How does a binder grip a surface where charged groups sit side by side with greasy ones? Covering hydrocarbon is usually rewarding, but any charge buried along with it loses water and needs a new partner. This is the problem posed by our site on 2-amino-4-hydroxy-6-hydroxymethyldihydropteridine diphosphokinase, a folate pathway enzyme from Bacillota.

Target sequence: MNKVYLSLGSNLGDREENLKKAVYELSRWEGITLKKLSPIYETKPVGYLDQGMFLNIAAEVETDIEPYDFLKVINEIEKKLKRERIIRWGPRTIDIDILLYGNISLSSEILTIPHPRMWERAFVLIPLNDINPAIKKGDVYISDLIEKLPDKEGVTRYKKDWYKEV

Starting nanobody: QVQLQESGGGLVQPGGSLRLSCAASGLFISFFQKSWYRQAPGKERELVATTPFDDVIIQYADSVKGRFTISRDNAKNTVSLQMNSLKPEDTAVYYCNLRRLSLLSNYEYWGQGTQVTVSS

In silico complex, binder last:
């Protein structure tokens, strides 16, 4: 069993409902056990300013599914939930990124674990810190990384206790 | 060591047909948005056809609708473009593009291009 940490985001349509649907699909997938969810945060988009505000969460799941097969699971969930036209740099119904996969270090053309950009984004680290404050980059706790991030001011608490009330 | 190898280009008369193929190695195309782009001399590269979720959403440039068909074969790891009723204005270098984008991830790969020339 591996503990897998995910970042999920949505800025199109009913953003909260999109997150609920994504978490539901993960939790019901054979071989995946949902363990922890962060509160929902609202985040200003980075890069293209013509996008709406994102809702972001972090999730912890447990699985014996192998990383590349898990990437296939994520792709299938994203396909199921993305029924609308996809525009480059446009609104996103749901984005799911793998952050950490147990203690695996992996680098390939389609998947890198730990995710190389996770350490530089407050919309990733703030929710992640809520569900596992013991996570470190090397010897540095992510709470210390968050304190140095200029984008932390763009991440605000949106909703607590938003999924299944349990 | 990702490689995208286009084939199927060439010289064809107006009204003819060509089938372009893009064979991918070092990745699985099912993880990617699959597109064909083209660039005519003196013009900017333009999107021709795209299938971001296999066959769920398929988009074509207005200039090629009804004449071109994008397809893929995940088992052979290939993306194809069937081009019918070709016109001189379809003359361009055609590029295969694979893209996986999210807020955190930006994986994008281009082929080297294949020349299509429509001329009598």
């Amino acid at each position: 069993m591996n503990k897998v940490y995910l970042s999920l985001g949505s800025n199109l349509g009913d953003r909260e409902e999109n997150l609920k649907k994504a978490v539901y699909e993960l939790s019901r997938w054979e071989g995946i056990t949902l363990k922890k969810l962060s509160p929902i945060y609202e985040t200003k988009p980075v890069g293209y300013l013509d996008q709406g505000m994102f809702l972001n969460i972090a999730a912890e799941v447990e699985t014996d599914i192998e990383p590349y097969d898990f990437l296939k699971v994520i792709n299938e969930i994203e396909k199921k939930l993305k029924r609308e036209r996809i525009i480059r740099w446009g609104p996103r119904t749901i984005d799911i990124d793998i952050l950490l996969y147990g203690n695996i270090s992996l680098s390939s053309e389609i998947l890198t674990i730990p995710h190389p950009r996770m350490w530089e984004r407050a919309f990733v680290l703030i929710p992640l810190n809520d569900i596992n404050p013991a996570i470190k980059k090397g010897d540095v706790y992510i709470s210390d990384l968050i304190e140095k991030l200029p984008d932390k001011e763009g991440v605000t608490r949106y909703k607590k206790d938003w999924y299944k009330e349990v | 060591q990702v490689q995208l190898q286009e084939s199927g280009g060439g010289l064809v008369q107006p009204g003819g047909s060509l089938r372009l193929s893009c064979a991918a190695s070092g990745l699985f195309i099912s993880f990617f948005q699959k597109s064909w782009y083209r660039q005519a001399p003196g013009k900017e590269r333009e999107l021709v056809a795209t299938t971001p979720f296999d066959d769920v959403i398929i988009q074509y440039a207005d200039s090629v609708k009804g004449r071109f068909t994008i397809s893929r074969d995940n088992a052979k790891n290939t993306v194809s473009l069937q081009m019918n009723s070709l016109k001189p204005e379809d003359t361009a270098v055609y590029y295969c593009n694979l893209r996986r984008l999210s807020l955190l991830s930006n994986y994008e790969y281009w082929g080297q291009g294949t020349q299509v020339t429509v001329s009598s």

All structures and outcomes here are model predictions, untested by experiment. Numbering is sequential along each chain and follows no antibody scheme. Every mutation is in the binder and is compared with the reference, the best design so far.

## Trial 1: position 107

Arginine in place of Tyr107 appears to impair predicted binding. This CDR3 tyrosine rests against the target's Glu109 and Ile110. Arginine might pair with the glutamate, but no reliable pose emerges, suggesting that nonpolar contact matters more here.

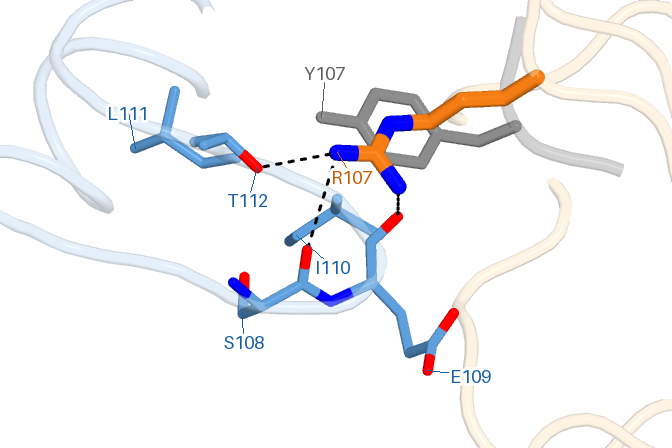
Arginine (orange) in place of Tyr107 (gray), near target Glu109 and Ile110 (blue). In every panel, a dashed line is a polar contact in that particular model; the description keeps to bonds found in a majority of the models.

## Trial 2: position 102

Threonine in place of Ser102 is predicted to be favorable, and becomes the reference. This CDR3 residue keeps its contact with target Asp95 and its hydrogen bond to Asp97, and now also presses against Asp97. The binder's Leu104 gains a backbone hydrogen bond to that aspartate. The added methyl probably steadies the loop while preserving the hydroxyl.

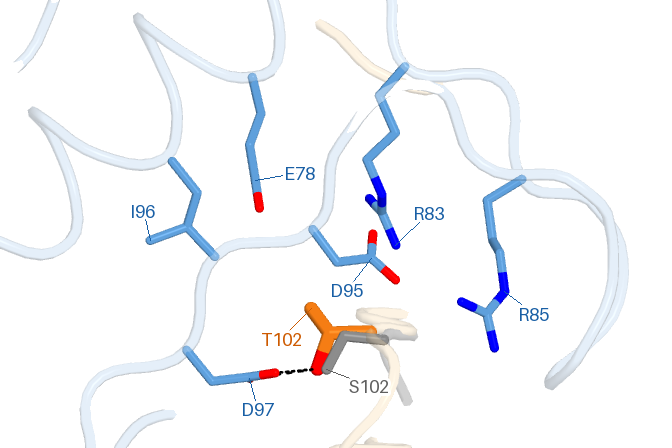
Threonine in place of Ser102, with target Asp95 and Asp97.

## Trial 3: position 53

The variant with tryptophan in place of Phe53 is expected to bind worse. The CDR2 phenylalanine lies against target Lys79. The larger ring may not fit, though the variant's placement is too uncertain to tell.

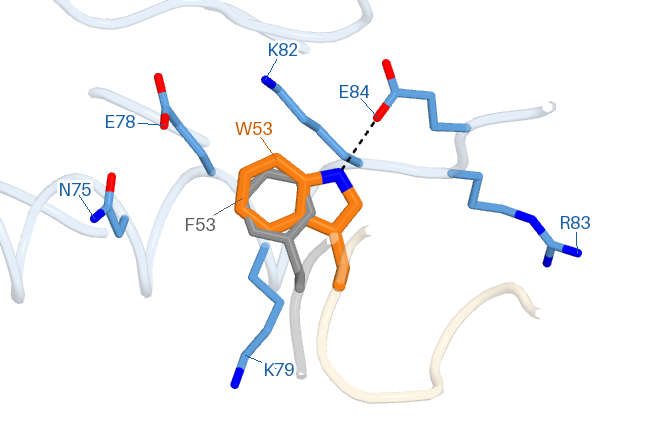
Tryptophan in place of Phe53, with target Lys79 and Lys82.

## Trial 4: positions 54, 101 and 105

Asparagine in place of Asp54, isoleucine in place of Leu101 and glycine in place of Ser105 together appear to impair modelled binding severely. Asp54 in CDR2 and Leu101 in CDR3 only graze the target, whereas Ser105 hydrogen-bonds to its Asp97 and His115. Losing that hydroxyl is a plausible cause, but three changes and no dependable pose leave it unproven.

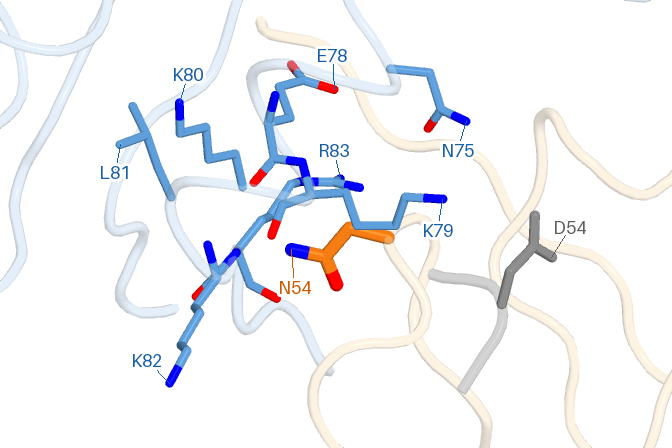
Asparagine in place of Asp54 near target Lys79, with the variant laid onto the earlier design's pose.

## Trial 5: positions 31 and 104

Valine in place of Phe31 with serine in place of Leu104 is predicted to be strongly unfavorable. Phe31 in CDR1 covers target Leu71, Lys72 and Ile110, while Leu104 in CDR3 nestles against Asp97, His115, Phe123 and Val124. Shrinking both probably weakens two hydrophobic anchors at once, and the model finds no convincing complex.

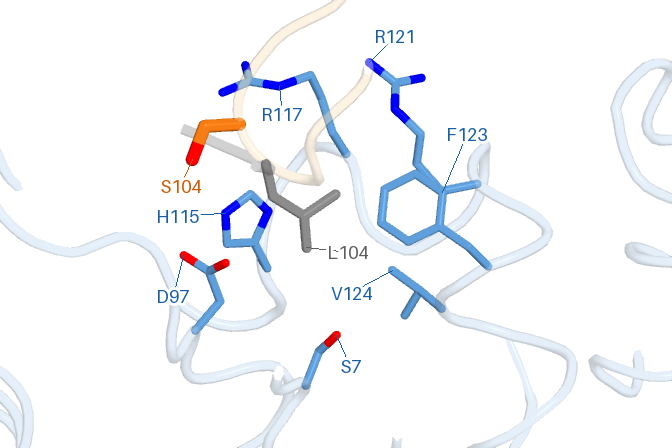
Serine in place of Leu104, with target His115, Phe123 and Val124.

## Trial 6: position 103

The variant with threonine in place of Leu103 is computed to bind worse. This CDR3 leucine touches target Phe54 and Phe123, and its backbone hydrogen-bonds to Asp95. Threonine yields no trustworthy pose; it is presumably too short and polar for those rings.

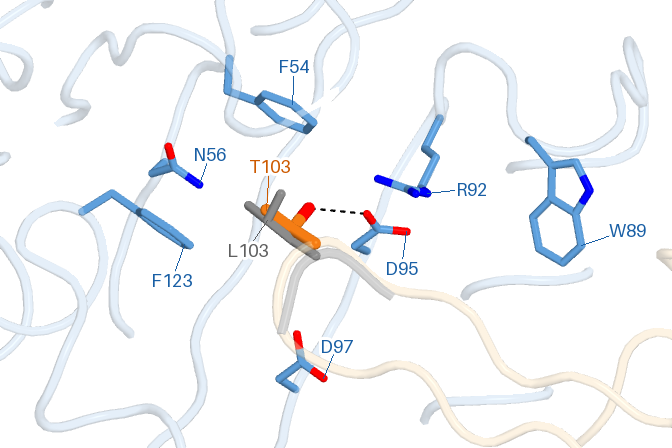
Threonine in place of Leu103, with target Phe54, Asp95 and Phe123.

## Trial 7: position 31

Isoleucine in place of Phe31 appears to improve predicted binding, and is carried forward. It keeps contact with target Leu71 and Lys72 and trades Ile110 for Asn75, while the binder's Phe28 gains contact with Lys72. A compact, branched side chain may let CDR1 settle better against this helix.

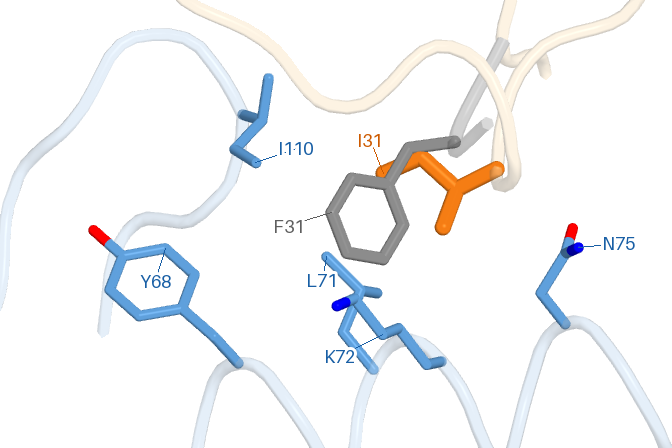
Isoleucine in place of Phe31, with target Leu71, Lys72, Asn75 and Ile110.

## Trial 8: positions 26, 57 and 101

Aspartate in place of Gly26, threonine in place of Ile57 and phenylalanine in place of Leu101 have little predicted net effect, so the reference stays. Position 26 in CDR1 still only brushes target Ile110, and position 57 in CDR2 loosens its contact with Glu84. Position 101 exchanges packing against Arg88 and Arg92 for a backbone hydrogen bond to Arg92. Gains and losses may cancel.

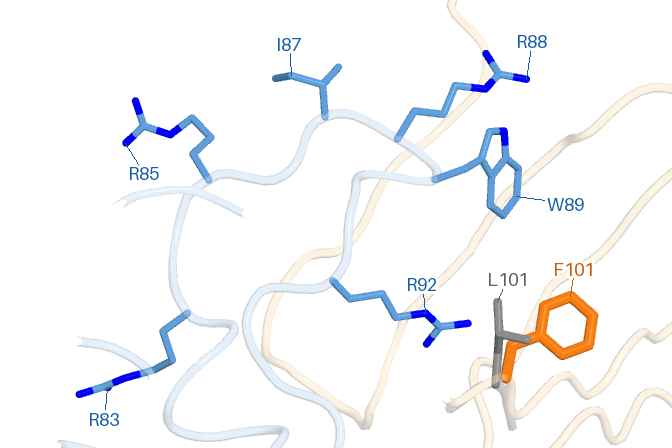
Phenylalanine in place of Leu101, with target Arg88 and Arg92.

## Trial 9: positions 99 and 103

The variant with phenylalanine in place of Arg99 and proline in place of Leu103 is predicted to bind worse. In CDR3, Phe99 lies against target Arg88 and Trp89, where arginine made only faint contact, and other binder residues add contacts too. But proline, which has no backbone NH, loses the hydrogen bond to target Asp95, along with contacts to Gly9 and Phe54. These losses probably outweigh the gains, although neither mutation is isolated.

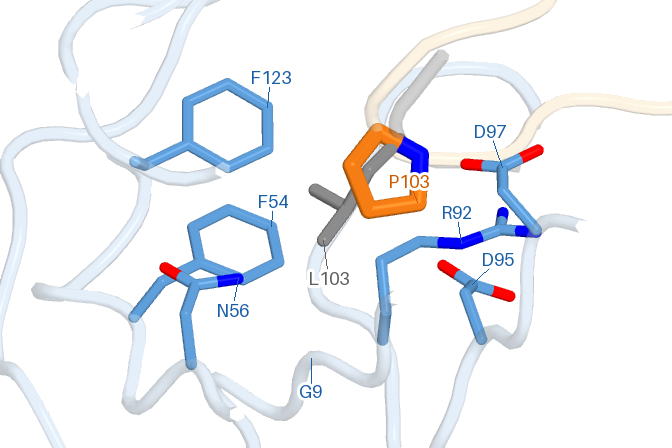
Proline in place of Leu103, with target Gly9, Phe54, Asp95 and Phe123.

## Trial 10: position 28

Valine in place of Phe28 appears to weaken computed binding. The CDR1 ring spans target Tyr68, Lys72 and Ile110. Valine holds none of these, and the binder's Ile31 also loses Lys72, suggesting that the ring both covers this patch and supports its neighbor.

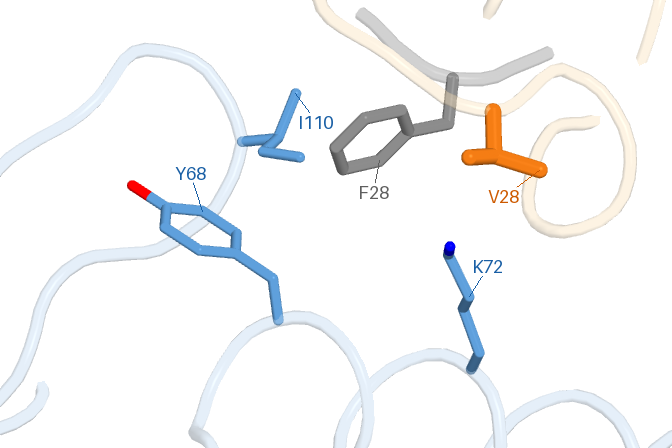
Valine in place of Phe28, with target Tyr68, Lys72 and Ile110.

## Trial 11: positions 99 and 105

Tryptophan in place of Arg99 with tyrosine in place of Ser105 is predicted to be highly unfavorable, leaving no credible pose. Arg99 has little contact to lose, but tyrosine's hydroxyl sits much farther out than serine's and probably cannot reproduce the bonds to target Asp97 and His115. Either bulky ring could also cause crowding.

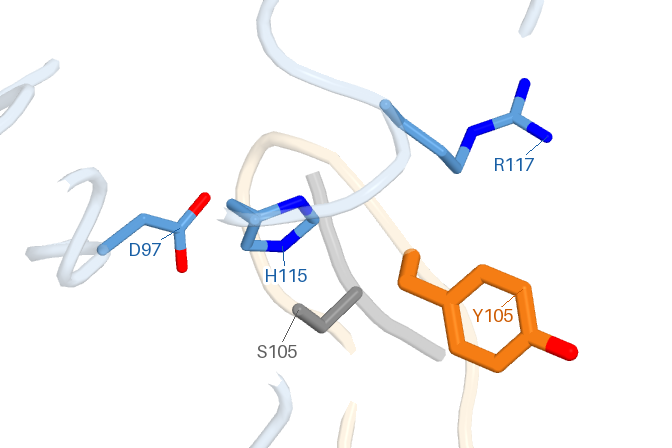
Tyrosine in place of Ser105, with target Asp97, His115 and Arg117.

## Trial 12: position 31

The variant with serine in place of Ile31 is expected to bind worse. Serine keeps target Asn75 but loses Leu71 and Lys72. CDR3 contacts also shift: despite gains elsewhere, the binder's Leu104 loses Phe123 and its backbone bond to Asp97. Position 31 seems to need hydrophobic bulk.

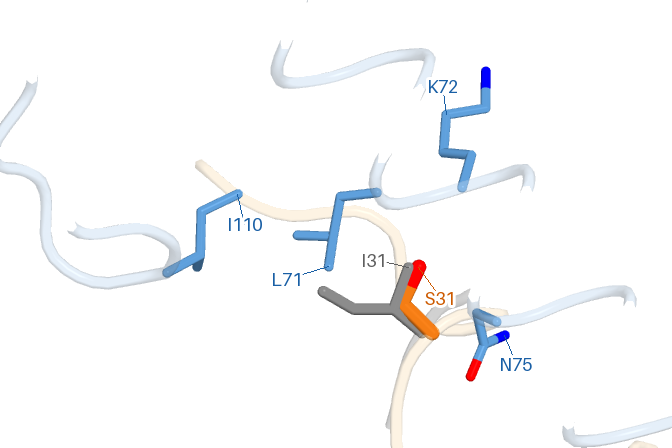
Serine in place of Ile31, with target Leu71, Lys72 and Asn75.

## Trial 13: positions 99 and 101

Leucine in place of Arg99 with arginine in place of Leu101 appears to improve modelled binding, giving a new reference. Position 99 loses its faint contacts with target Ile86 and Arg88, and position 101 gives up Arg88 and Arg92 for a glancing touch on Tyr48. These contacts do not explain the gain.

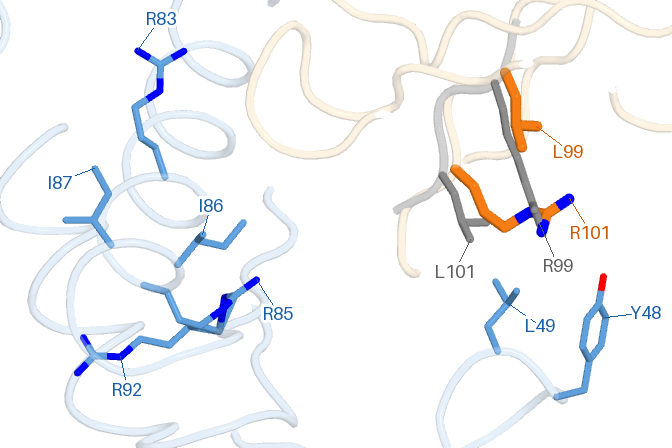
Arginine in place of Leu101 and leucine in place of Arg99, with target Tyr48, Ile86 and Arg92.

## Trial 14: position 56

Serine in place of Val56 is predicted to be about neutral, and is not kept. This CDR2 position loses contact with target Arg83, while the binder's Arg101 gains a hydrogen bond to the backbone of target Arg88. The valine's contact seems dispensable, or is compensated.

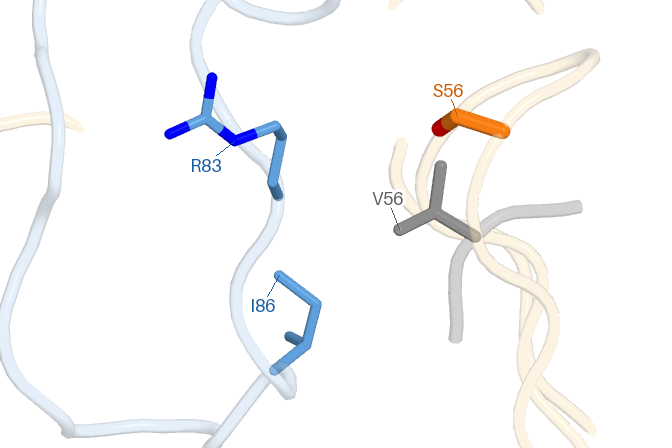
Serine in place of Val56, with target Arg83 and Ile86.

## Trial 15: position 100

The variant with asparagine in place of Arg100 is predicted to bind far worse. This CDR3 arginine forms a salt bridge with target Glu78. Asparagine has neither the charge nor the reach, and no stable placement is found, so the bridge is probably a major anchor.

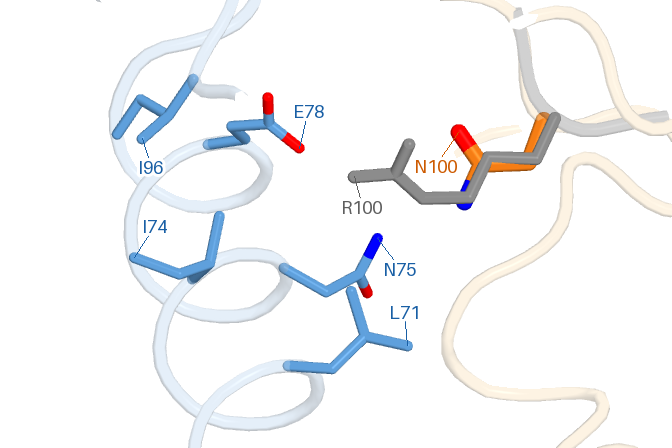
Asparagine in place of Arg100, with target Glu78.

## Trial 16: positions 106 and 107

Leucine in place of both Asn106 and Tyr107 appears to strengthen predicted binding, and both are kept. In CDR3, position 106 moves from skimming target Arg117 to resting on Trp89. Position 107 retains Ile110 but releases Glu109. Matching leucines to nonpolar partners may outweigh the accompanying loss of the bond from binder Ser105 to target Asp97.

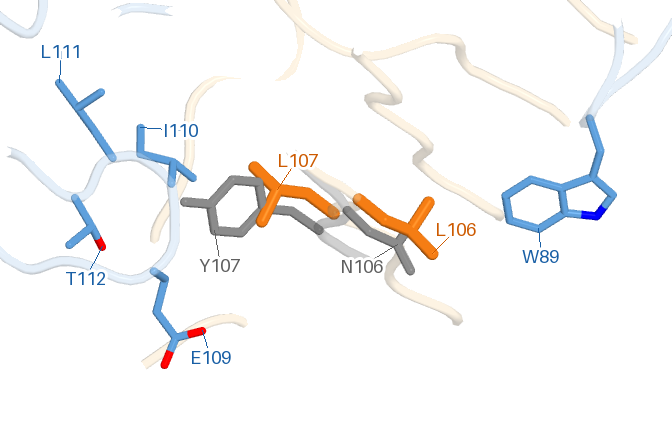
Leucines in place of Asn106 and Tyr107, with target Trp89, Glu109 and Ile110.

## Trial 17: positions 33, 52 and 53

Aspartate in place of Gln33, asparagine in place of Pro52 and glycine in place of Phe53 are together predicted to be favorable, and are adopted. Asp33 in CDR1 and Asn52 in CDR2 make only light new contacts, while glycine gives up target Lys79 and Lys82. Elsewhere, the binder's Gln59 now meets target Ile86 and hydrogen-bonds to its backbone, and Ser105 regains Asp97. A more flexible CDR2 may allow this reseating, but no single mutation can be credited.

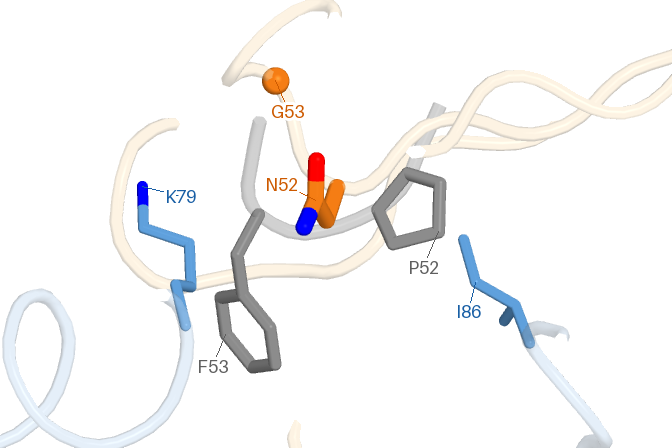
Glycine in place of Phe53 and asparagine in place of Pro52 near target Lys79 and Ile86, with the old binder laid onto the new pose.

## What the target asks of a binder

This last variant is the best overall, with a confidently modelled interface and far better predicted binding than the start.

Final nanobody: QVQLQESGGGLVQPGGSLRLSCAASGLFISIFDKSWYRQAPGKERELVATTNGDDVIIQYADSVKGRFTISRDNAKNTVSLQMNSLKPEDTAVYYCNLLRRTLLSLLEYWGQGTQVTVSS

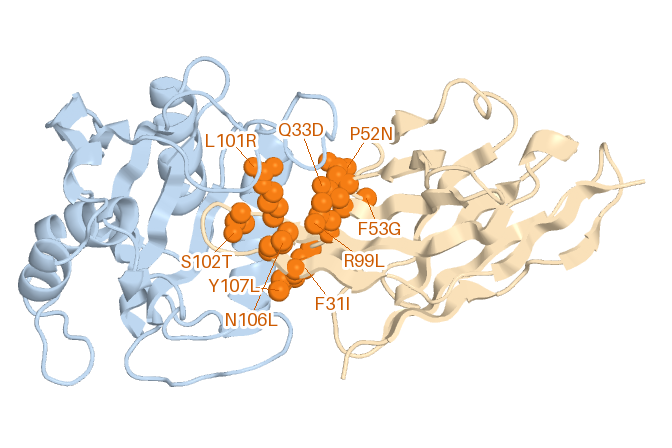
The final complex, with the target pale blue, the binder pale orange and side chains that differ from the start as orange spheres.

The predictions favor an interface built around CDR3. Binder position 100 wants a long, positive side chain for target Glu78. Small hydroxyl residues suit target Asp97, with threonine at 102 and serine at 105. Leucines at 103 and 104 cover the target's Phe54, Phe123 and Val124, while their backbone bonds to Asp95 and Asp97. Leucines at 106 and 107, favored as a pair, meet target Trp89 and Ile110.

In CDR1, the predictions favor an aromatic ring at 28 and isoleucine at 31, against the target's Tyr68, Leu71, Lys72 and Ile110. Positions 99 and 101 and parts of CDR2 allow more variety; in the final model, the binder's Arg101 hydrogen-bonds to the target backbone from Arg88 to Gly90.

The changes to avoid are shrinking the hydrophobic anchors or making them polar, removing the charge at 100, and placing arginine at 107 or tryptophan at 53. Proline at 103 and glycine or tyrosine at 105 also look risky, although each was tried only alongside other mutations.